The target is the ERV/ALR sulfhydryl oxidase domain of the FAD-linked sulfhydryl oxidase ERV1 from Oryza sativa subsp. japonica.

Target sequence: APLTKEEVGRATWMLLHTIAAQFPDEPTRQQRRDARELMAIISRLYPCKECAEHFKEVLKANPVQAGSQAEFSQWLCYVHNVVNRSLGKPIFPCQRVNARW

Starting minibinder: DRERLREILRRLFPGKENSAFVRLFELFAEDPERLFSQMRDPESSPDVRELVRRFREENGLDAEFWQFQLS

Modelled complex:
Amino acid sequence: APLTKEEVGRATWMLLHTIAAQFPDEPTRQQRRDARELMAIISRLYPCKECAEHFKEVLKANPVQAGSQAEFSQWLCYVHNVVNRSLGKPIFPCQRVNARW
Amino acid sequence: DRERLREILRRLFPGKENSAFVRLFELFAEDPERLFSQMRDPESSPDVRELVRRFREENGLDAEFWQFQLS
Repeated sequence: APLTKEEVGRATWMLLHTIAAQFPDEPTRQQRRDARELMAIISRLYPCKECAEHFKEVLKANPVQAGSQAEFSQWLCYVHNVVNRSLGKPIFPCQRVNARW
Repeated sequence: DRERLREILRRLFPGKENSAFVRLFELFAEDPERLFSQMRDPESSPDVRELVRRFREENGLDAEFWQFQLS
């Protein structure tokens, strides 16, 4: 059976939150640029065109914050909630994000 | 995009080229629909199924946070 948009989204968020959890505590300038580029690449590779365009808009409105692992994890949680809110899904309290997944 | 992604992963996660999450991300970059189809179908690819199993072991998931990601 073909994948649903929900299944693709869940798997993608799982990978992204793992990246954020493993992100360096004190990233170099190059690593901060790498985080920004990574998010842009994901927005281009995502297999749902409508979803990908929405994500690009969300990234434009909410620039990547990757000054530390904790900041990147919190930023990603915030962006996840922005997407969930637009889809009518529940919001996760980001204060409870484990900075080190 | 794929080659740049590999270089990014090497710089962000040095020494973790063999970790399950890096390997899954590389497969995502190659063909995300194929990867996700293989993750859903337990008979489609034993290699991907093993990577997913290792991924869960390696990353020690907070149960509440995991539930959020599944929404």

Every structure and change in binding described here is computed, not measured.

## Design 1

In the binder, Phe28 touches target Leu15 and Ile42, Phe36 covers target Leu3, Val8, Ala11 and Thr12, and Leu35 and Asp47 lack steady contacts. How should the F28Y, L35F, F36A, D47E variant rank against the running best, the starting design?

Prediction: Level, so it is set aside. Ala36 keeps only target Val8, while Phe35 reaches target Ala11, Met14 and Leu15. One ring may compensate for the other.

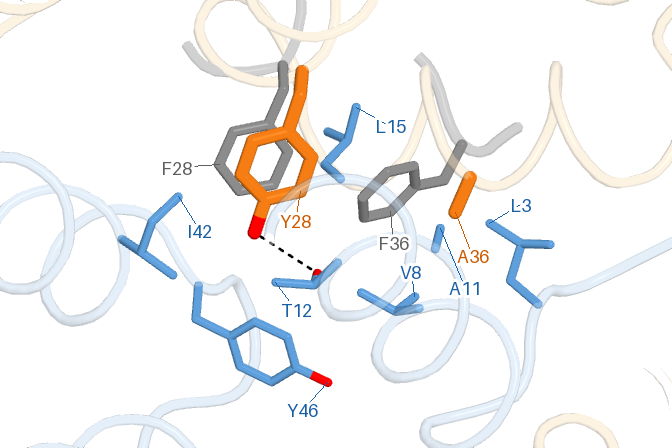
F28Y and F36A near target Val8, Thr12 and Leu15, with old side chains gray, new ones orange and target residues blue. Each close-up shows one of several predicted models, with close polar atoms joined by dashes; the discussion ignores those that don't recur across predictions.

## Design 2

Could L12T, F28Y, F65N and F68Y cost the binder some grip? Its Leu12 touches target Phe23, Gln31 and Asp34; the phenylalanines meet target Leu15, Trp101 and Phe92, respectively.

Prediction: No, the grip stays about as before. Thr12 retains target Phe23, and Asn65 loses contact. Hydrogen bonds from the tyrosines to target Thr12 and Arg100 may offset the lost packing.

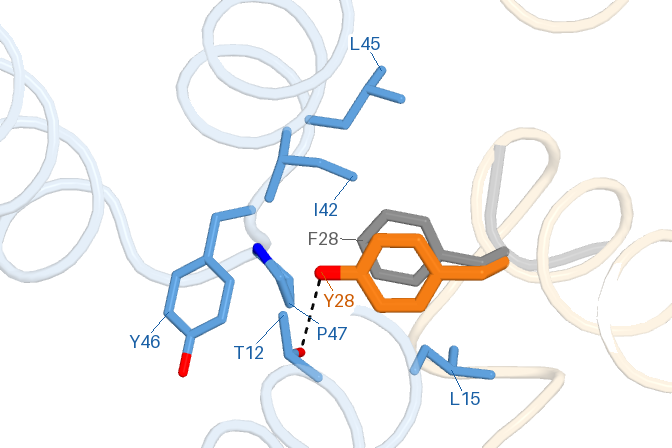
F28Y beside target Thr12, Leu15 and Ile42.

## Design 3

Binder Ser37 grazes target Leu3, and Gln69 rests against target His17 and Trp101. Good or bad for binding: S37A with Q69A?

Prediction: Neither. Ala37 remains peripheral, while Ala69 keeps target His17 and makes a backbone hydrogen bond with target Met14, suggesting that the glutamine is dispensable.

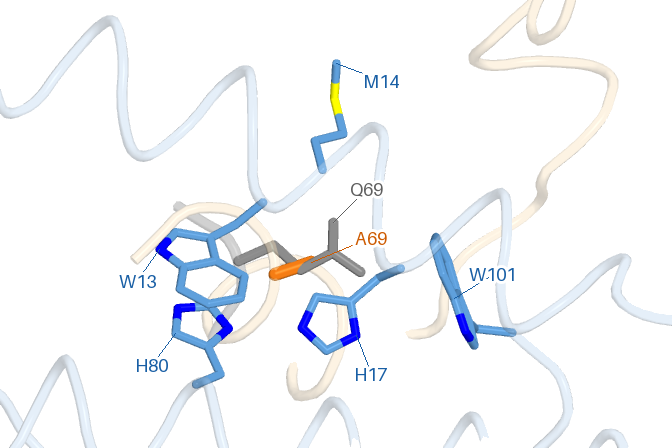
Q69A among target Met14, His17 and Trp101.

## Design 4

Binder Arg11 and Arg40 form salt bridges with target Asp34 and Glu7, Phe65 touches target His17 and Trp101, and Ser71 skims target Lys89. Where should R11S, R40M, F65Q and S71E rank together?

Prediction: Below the running best. Both bridges disappear, Gln65 loses contact, and Glu71 relocates to target His54. The lost charge pairs may be responsible, though no replacement is isolated.

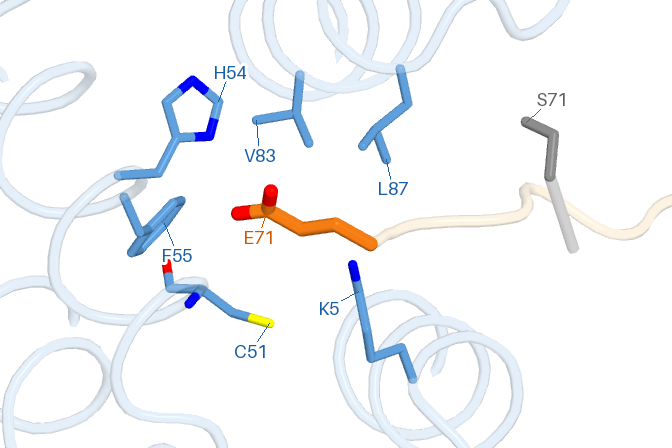
S71E near target Cys51, His54 and Val83, with the old binder laid onto the new pose.

## Design 5

Could D1R, R4A, N59D and L61G weaken the hold? Binder Asp1 and Arg4 pair with target Arg44 and Glu37, while Asn59 and Leu61 brush target Trp101.

Prediction: Yes, it loosens. The binder shifts, its Asp59 meets target Trp101, and its Ala4 and Gly61 make no lasting contact. Arg1 now faces the positive target Arg44, so spoiled charge matching probably contributes.

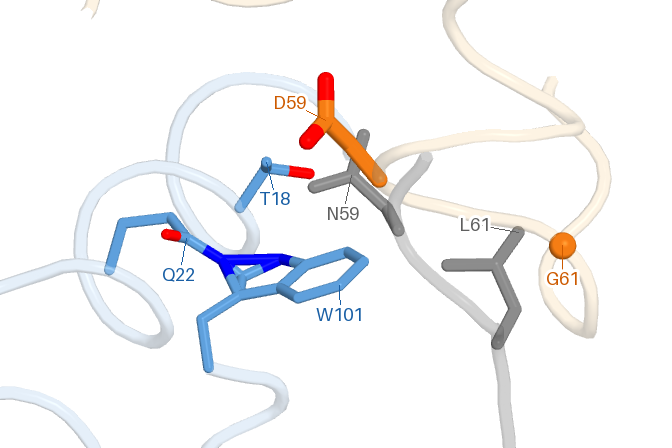
N59D and L61G near target Thr18, Gln22 and Trp101.

## Design 6

Binder Phe36 covers the patch around target Val8, and Gln69 touches target His17 and Trp101. Are F36A and Q69A good or bad for binding?

Prediction: Neither. Ala36 touches only target Leu3, and Ala69 retains target His17. The ring seems dispensable even without a second one at binder position 35.

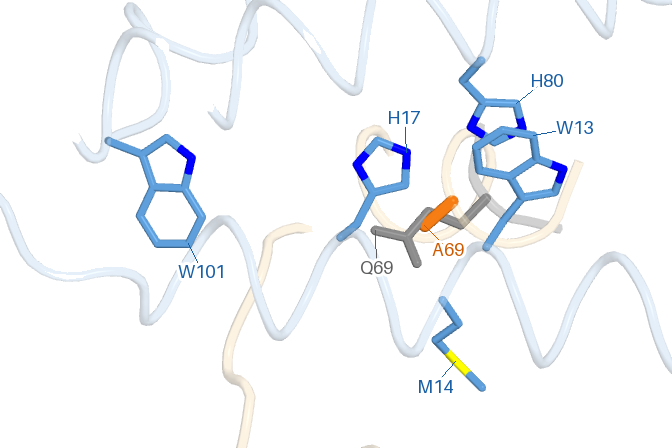
Q69A beside target Met14, His17 and His80.

## Design 7

Binder Glu64 forms a salt bridge with target Arg96. How should E64S rank against the running best?

Prediction: Level with it. Ser64 only grazes target Met14 and Arg100, so this bridge apparently adds little, as is common for charges that water can reach.

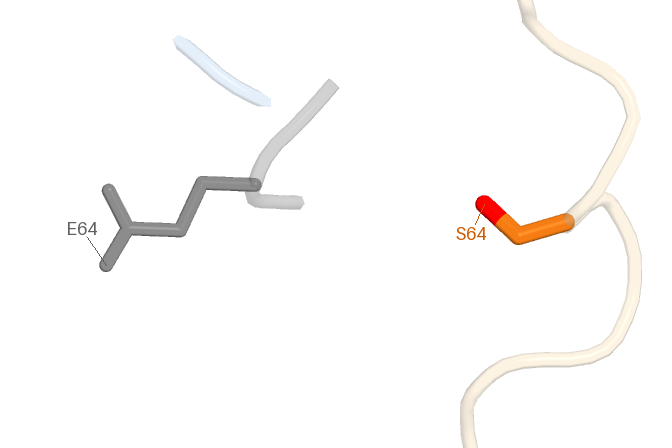
E64S, with the old binder laid onto the new pose and no target residue close enough to draw.

## Design 8

Binder Phe21 lies against target Thr18, Ile19 and Gln22. Could F21A cost some grip?

Prediction: No, the grip is about unchanged. Ala21 keeps only target Thr18, but binder Phe13 picks up target Phe23, perhaps cushioning the loss.

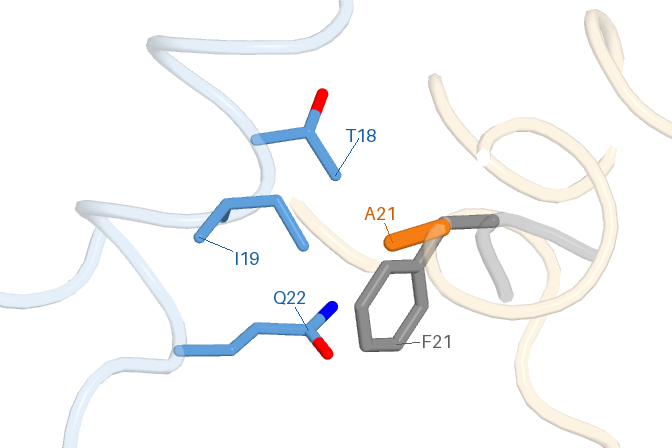
F21A facing target Thr18, Ile19 and Gln22.

## Design 9

Binder Arg4 pairs with target Glu37, Phe13 touches target Ile19 and Gln22, Pro32 meets target Pro47, and Gln69 meets target His17. Good or bad: R4K, F13V, P32L and Q69M?

Prediction: Very bad. The binder shifts. Lys4 keeps the salt bridge, Leu32 finds target Leu15 and Met69 adds target Met14, but Val13 loses contact. Valine may be too short there, although the effects cannot be separated.

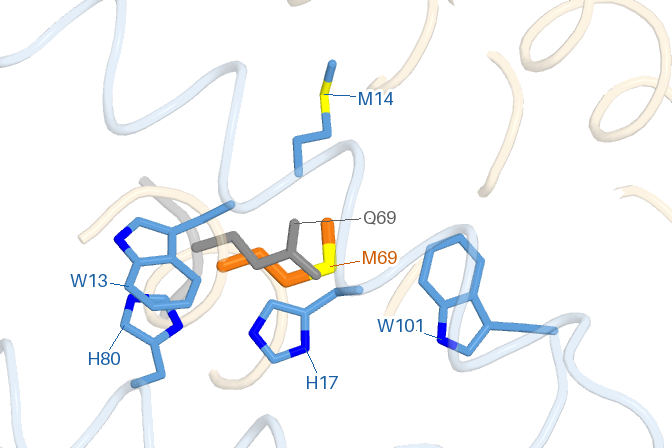
Q69M among target Met14, His17 and Trp101.

## Design 10

Binder Arg4 bridges to target Glu37, and Phe21 covers target Thr18, Ile19 and Gln22. Where should R4E with F21N rank?

Prediction: Below the running best. The pose moves, Glu4 sits near target Glu37, and Asn21 keeps only target Thr18. Since F21A is tolerated, repulsion between the glutamates is the likelier cause.

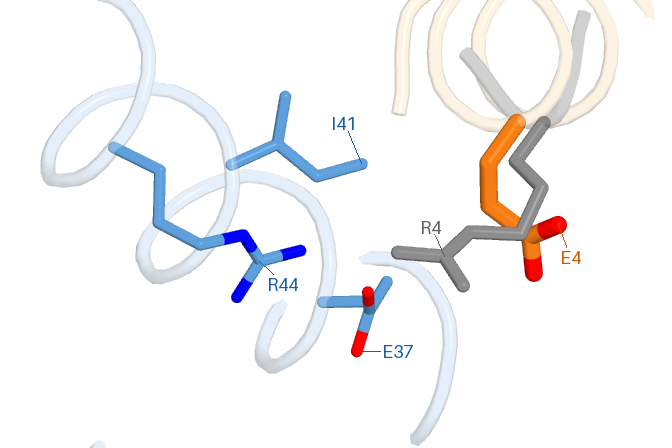
R4E near target Glu37, Ile41 and Arg44.

## Design 11

Could L35F, N59S, L61G and Q69A loosen the grip? Binder Leu35 has no steady partner, Asn59 and Leu61 skim target Trp101, and Gln69 touches target His17 and Trp101.

Prediction: No, it tightens greatly, and all four replacements enter the running best. Phe35 lies on target Ala11 and Leu15; Ser59 meets target Trp101 and makes a backbone hydrogen bond with target Asn98. Ala69 keeps target His17, and Gly61 has no partner. Added nonpolar packing and a more flexible loop may cooperate, but no single replacement can take the credit.

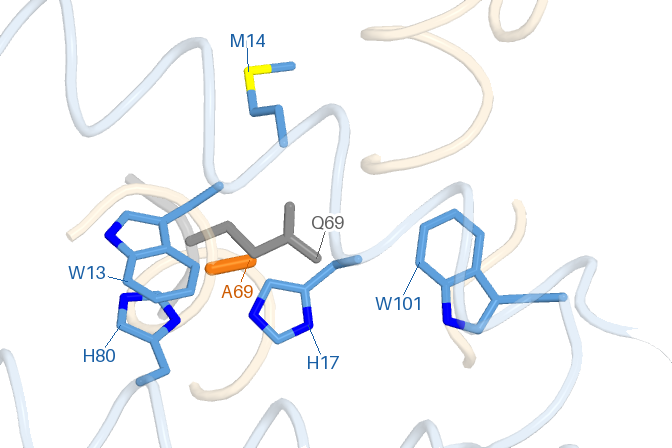
Q69A near target Trp13, His17 and Trp101.

## Design 12

Binder Met39 now touches target Ala11 and Met14, and Phe65 touches target His17, Phe92, Val97 and Trp101. Good or bad for binding: M39V with F65W?

Prediction: Neither. Val39 gives up target Met14 and Trp65 gives up target His17, but the remaining nonpolar contacts appear sufficient.

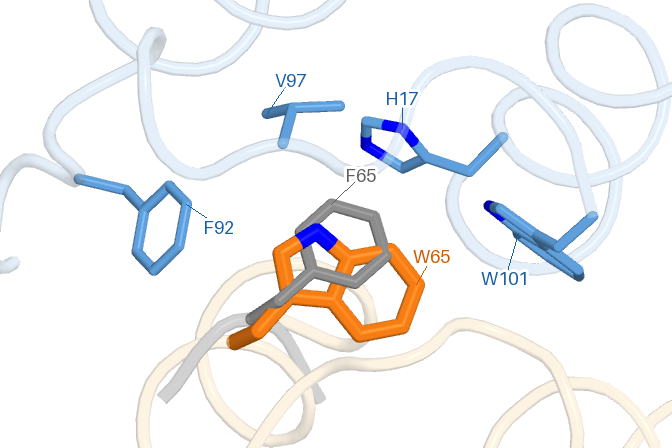
F65W among target His17, Phe92, Val97 and Trp101.

## Design 13

Binder Ile8 lies along target Asp34 and Glu37, Leu9 grazes target Leu38, Phe55 touches target Met14, His17 and Trp101, and Asp62 pairs with target Arg96. How should the I8W, L9V, F55I, D62Q variant rank?

Prediction: Far below the running best. Trp8 reaches target Ile19 and Ala35, Val9 loses contact, Ile55 drops target His17, and Gln62 trades the bridge for target Val97 and Asn98. Tryptophan's bulk or the missing charge may be to blame.

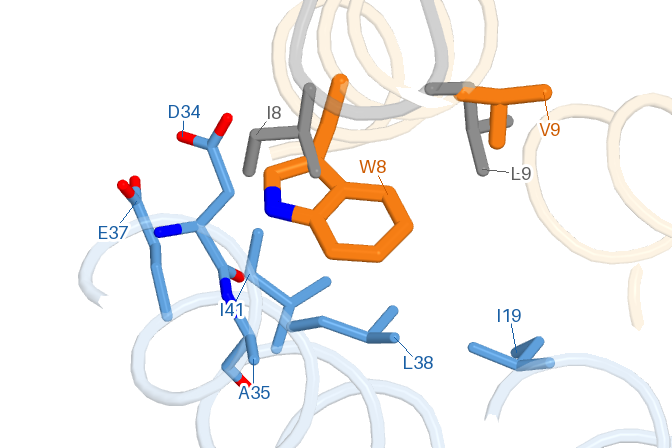
I8W and L9V near target Ile19, Asp34 and Leu38.

## Design 14

Binder Ser71 hydrogen-bonds with target Asn84 and, through the backbone, target Lys89. Could S71Y cost some grip?

Prediction: Yes, the grip loosens. Tyr71 leans on target Lys89 and Pro90 without either bond, suggesting that a small polar residue fits better.

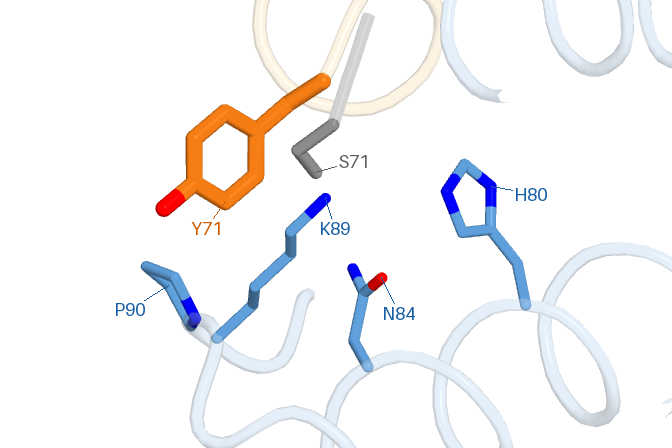
S71Y beside target Asn84, Lys89 and Pro90.

## Design 15

Binder Phe25 touches target Leu15, Ile19, Leu38 and Ile42, while Phe55 touches target Met14, His17 and Trp101. Are F25A and F55N good or bad for binding?

Prediction: Slightly good, and both join the running best. Ala25 keeps only target Leu15. Asn55 retains target Met14 and Trp101 and hydrogen-bonds to target Thr18, which may help, though neither replacement is tested alone.

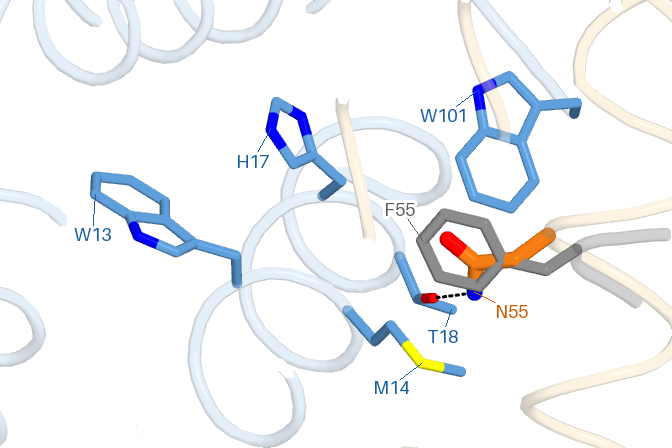
F55N near target Met14, Thr18 and Trp101.

## Design 16

Binder Phe35 and Met39 cover target Ala11, Asn55 bonds to target Thr18, and Ala69 now only brushes target His17 and its surroundings. Where should F35L, M39L, N55F and A69Q rank together?

Prediction: Below the running best. Leu35 hardly reaches target Leu15, Leu39 keeps only target Ala11, Phe55 lacks the hydrogen bond, and Gln69 moves toward target Glu6 and Lys89. Undoing three earlier replacements plausibly costs both packing and polar fit.

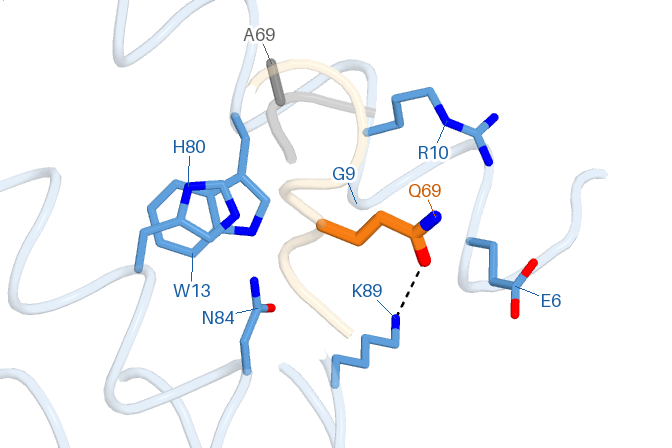
A69Q near target Glu6, Trp13 and Lys89, with the old binder laid onto the new pose.

## Design 17

Binder Ala69 makes glancing contact with target Arg10, Trp13, Met14, His17 and His80. Could A69L weaken the hold?

Prediction: No, it tightens, and A69L joins the running best. Leu69 settles against target His17, probably filling space that alanine leaves open without burying a polar amide as glutamine would. Methionine, in Design 9, comes with too many other changes for comparison.

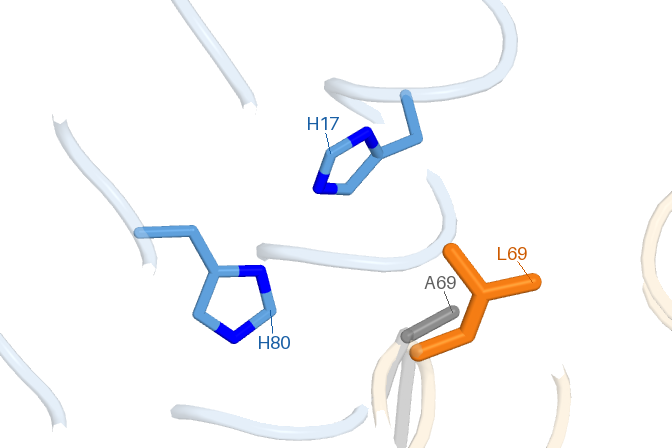
A69L beside target His17 and His80.

## Design 18

Binder Asp1 pairs with target Arg44 and touches target Ile41, while Ile8 lies along target Asp34, Glu37 and Leu38. Good or bad: D1W with I8H?

Prediction: Bad. Trp1 meets target Leu45 and His8 hydrogen-bonds to target Asp34, but the salt bridges from binder positions 1 and 4 vanish, which likely outweighs those gains.

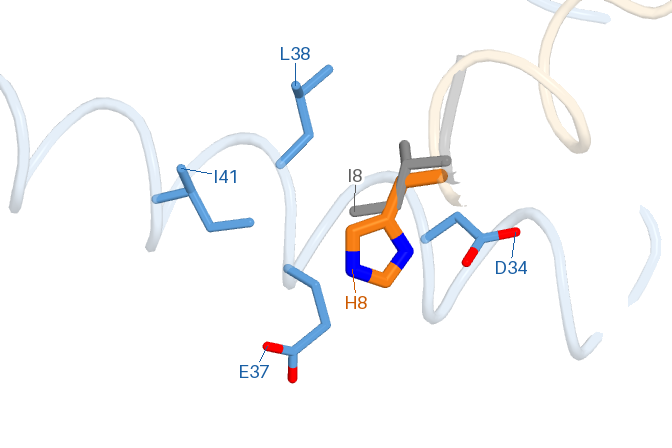
I8H near target Asp34, Glu37 and Leu38.

## What the target wants

The overall best is Design 17, predicted to bind far better than the start. It carries F25A, L35F, F55N, N59S, L61G and Q69L.

Final sequence: DRERLREILRRLFPGKENSAFVRLAELFAEDPERFFSQMRDPESSPDVRELVRRNREESGGDAEFWQFLLS

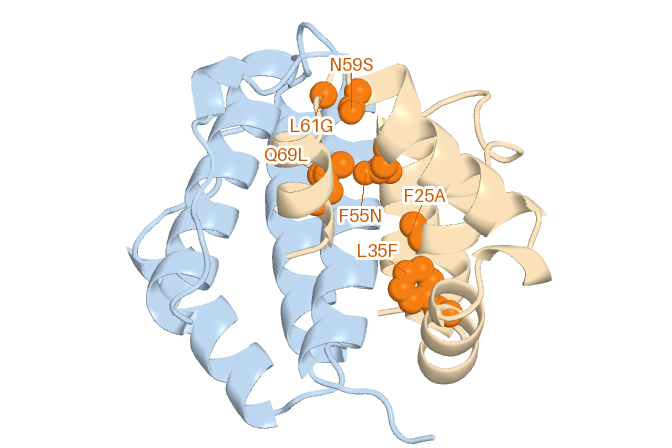
The final complex, with the target pale blue, the binder pale orange and side chains that differ from the start as orange spheres.

The predictions favor nonpolar side chains along the target helix spanning Ala11 to Gln22, supplied by binder Phe13, Phe35 and Leu69, although only the leucine's benefit is isolated. They also favor compact polar residues: binder Asn55 at target Thr18, Ser59 at target Asn98, and Ser71 at target Asn84. The preferred designs keep complementary charges, with binder Asp1, Arg4, Arg11, Arg40 and Asp62 facing target Arg44, Glu37, Asp34, Glu7 and Arg96, respectively.

The binder's rings at 21, 25 and 36 and its charge at 64 each appear expendable. The predictions disfavor tyrosine at binder position 71 and, on the weaker evidence of combined replacements, reversed charges at 1 or 4, aromatic residues at 8, and a short side chain at 13.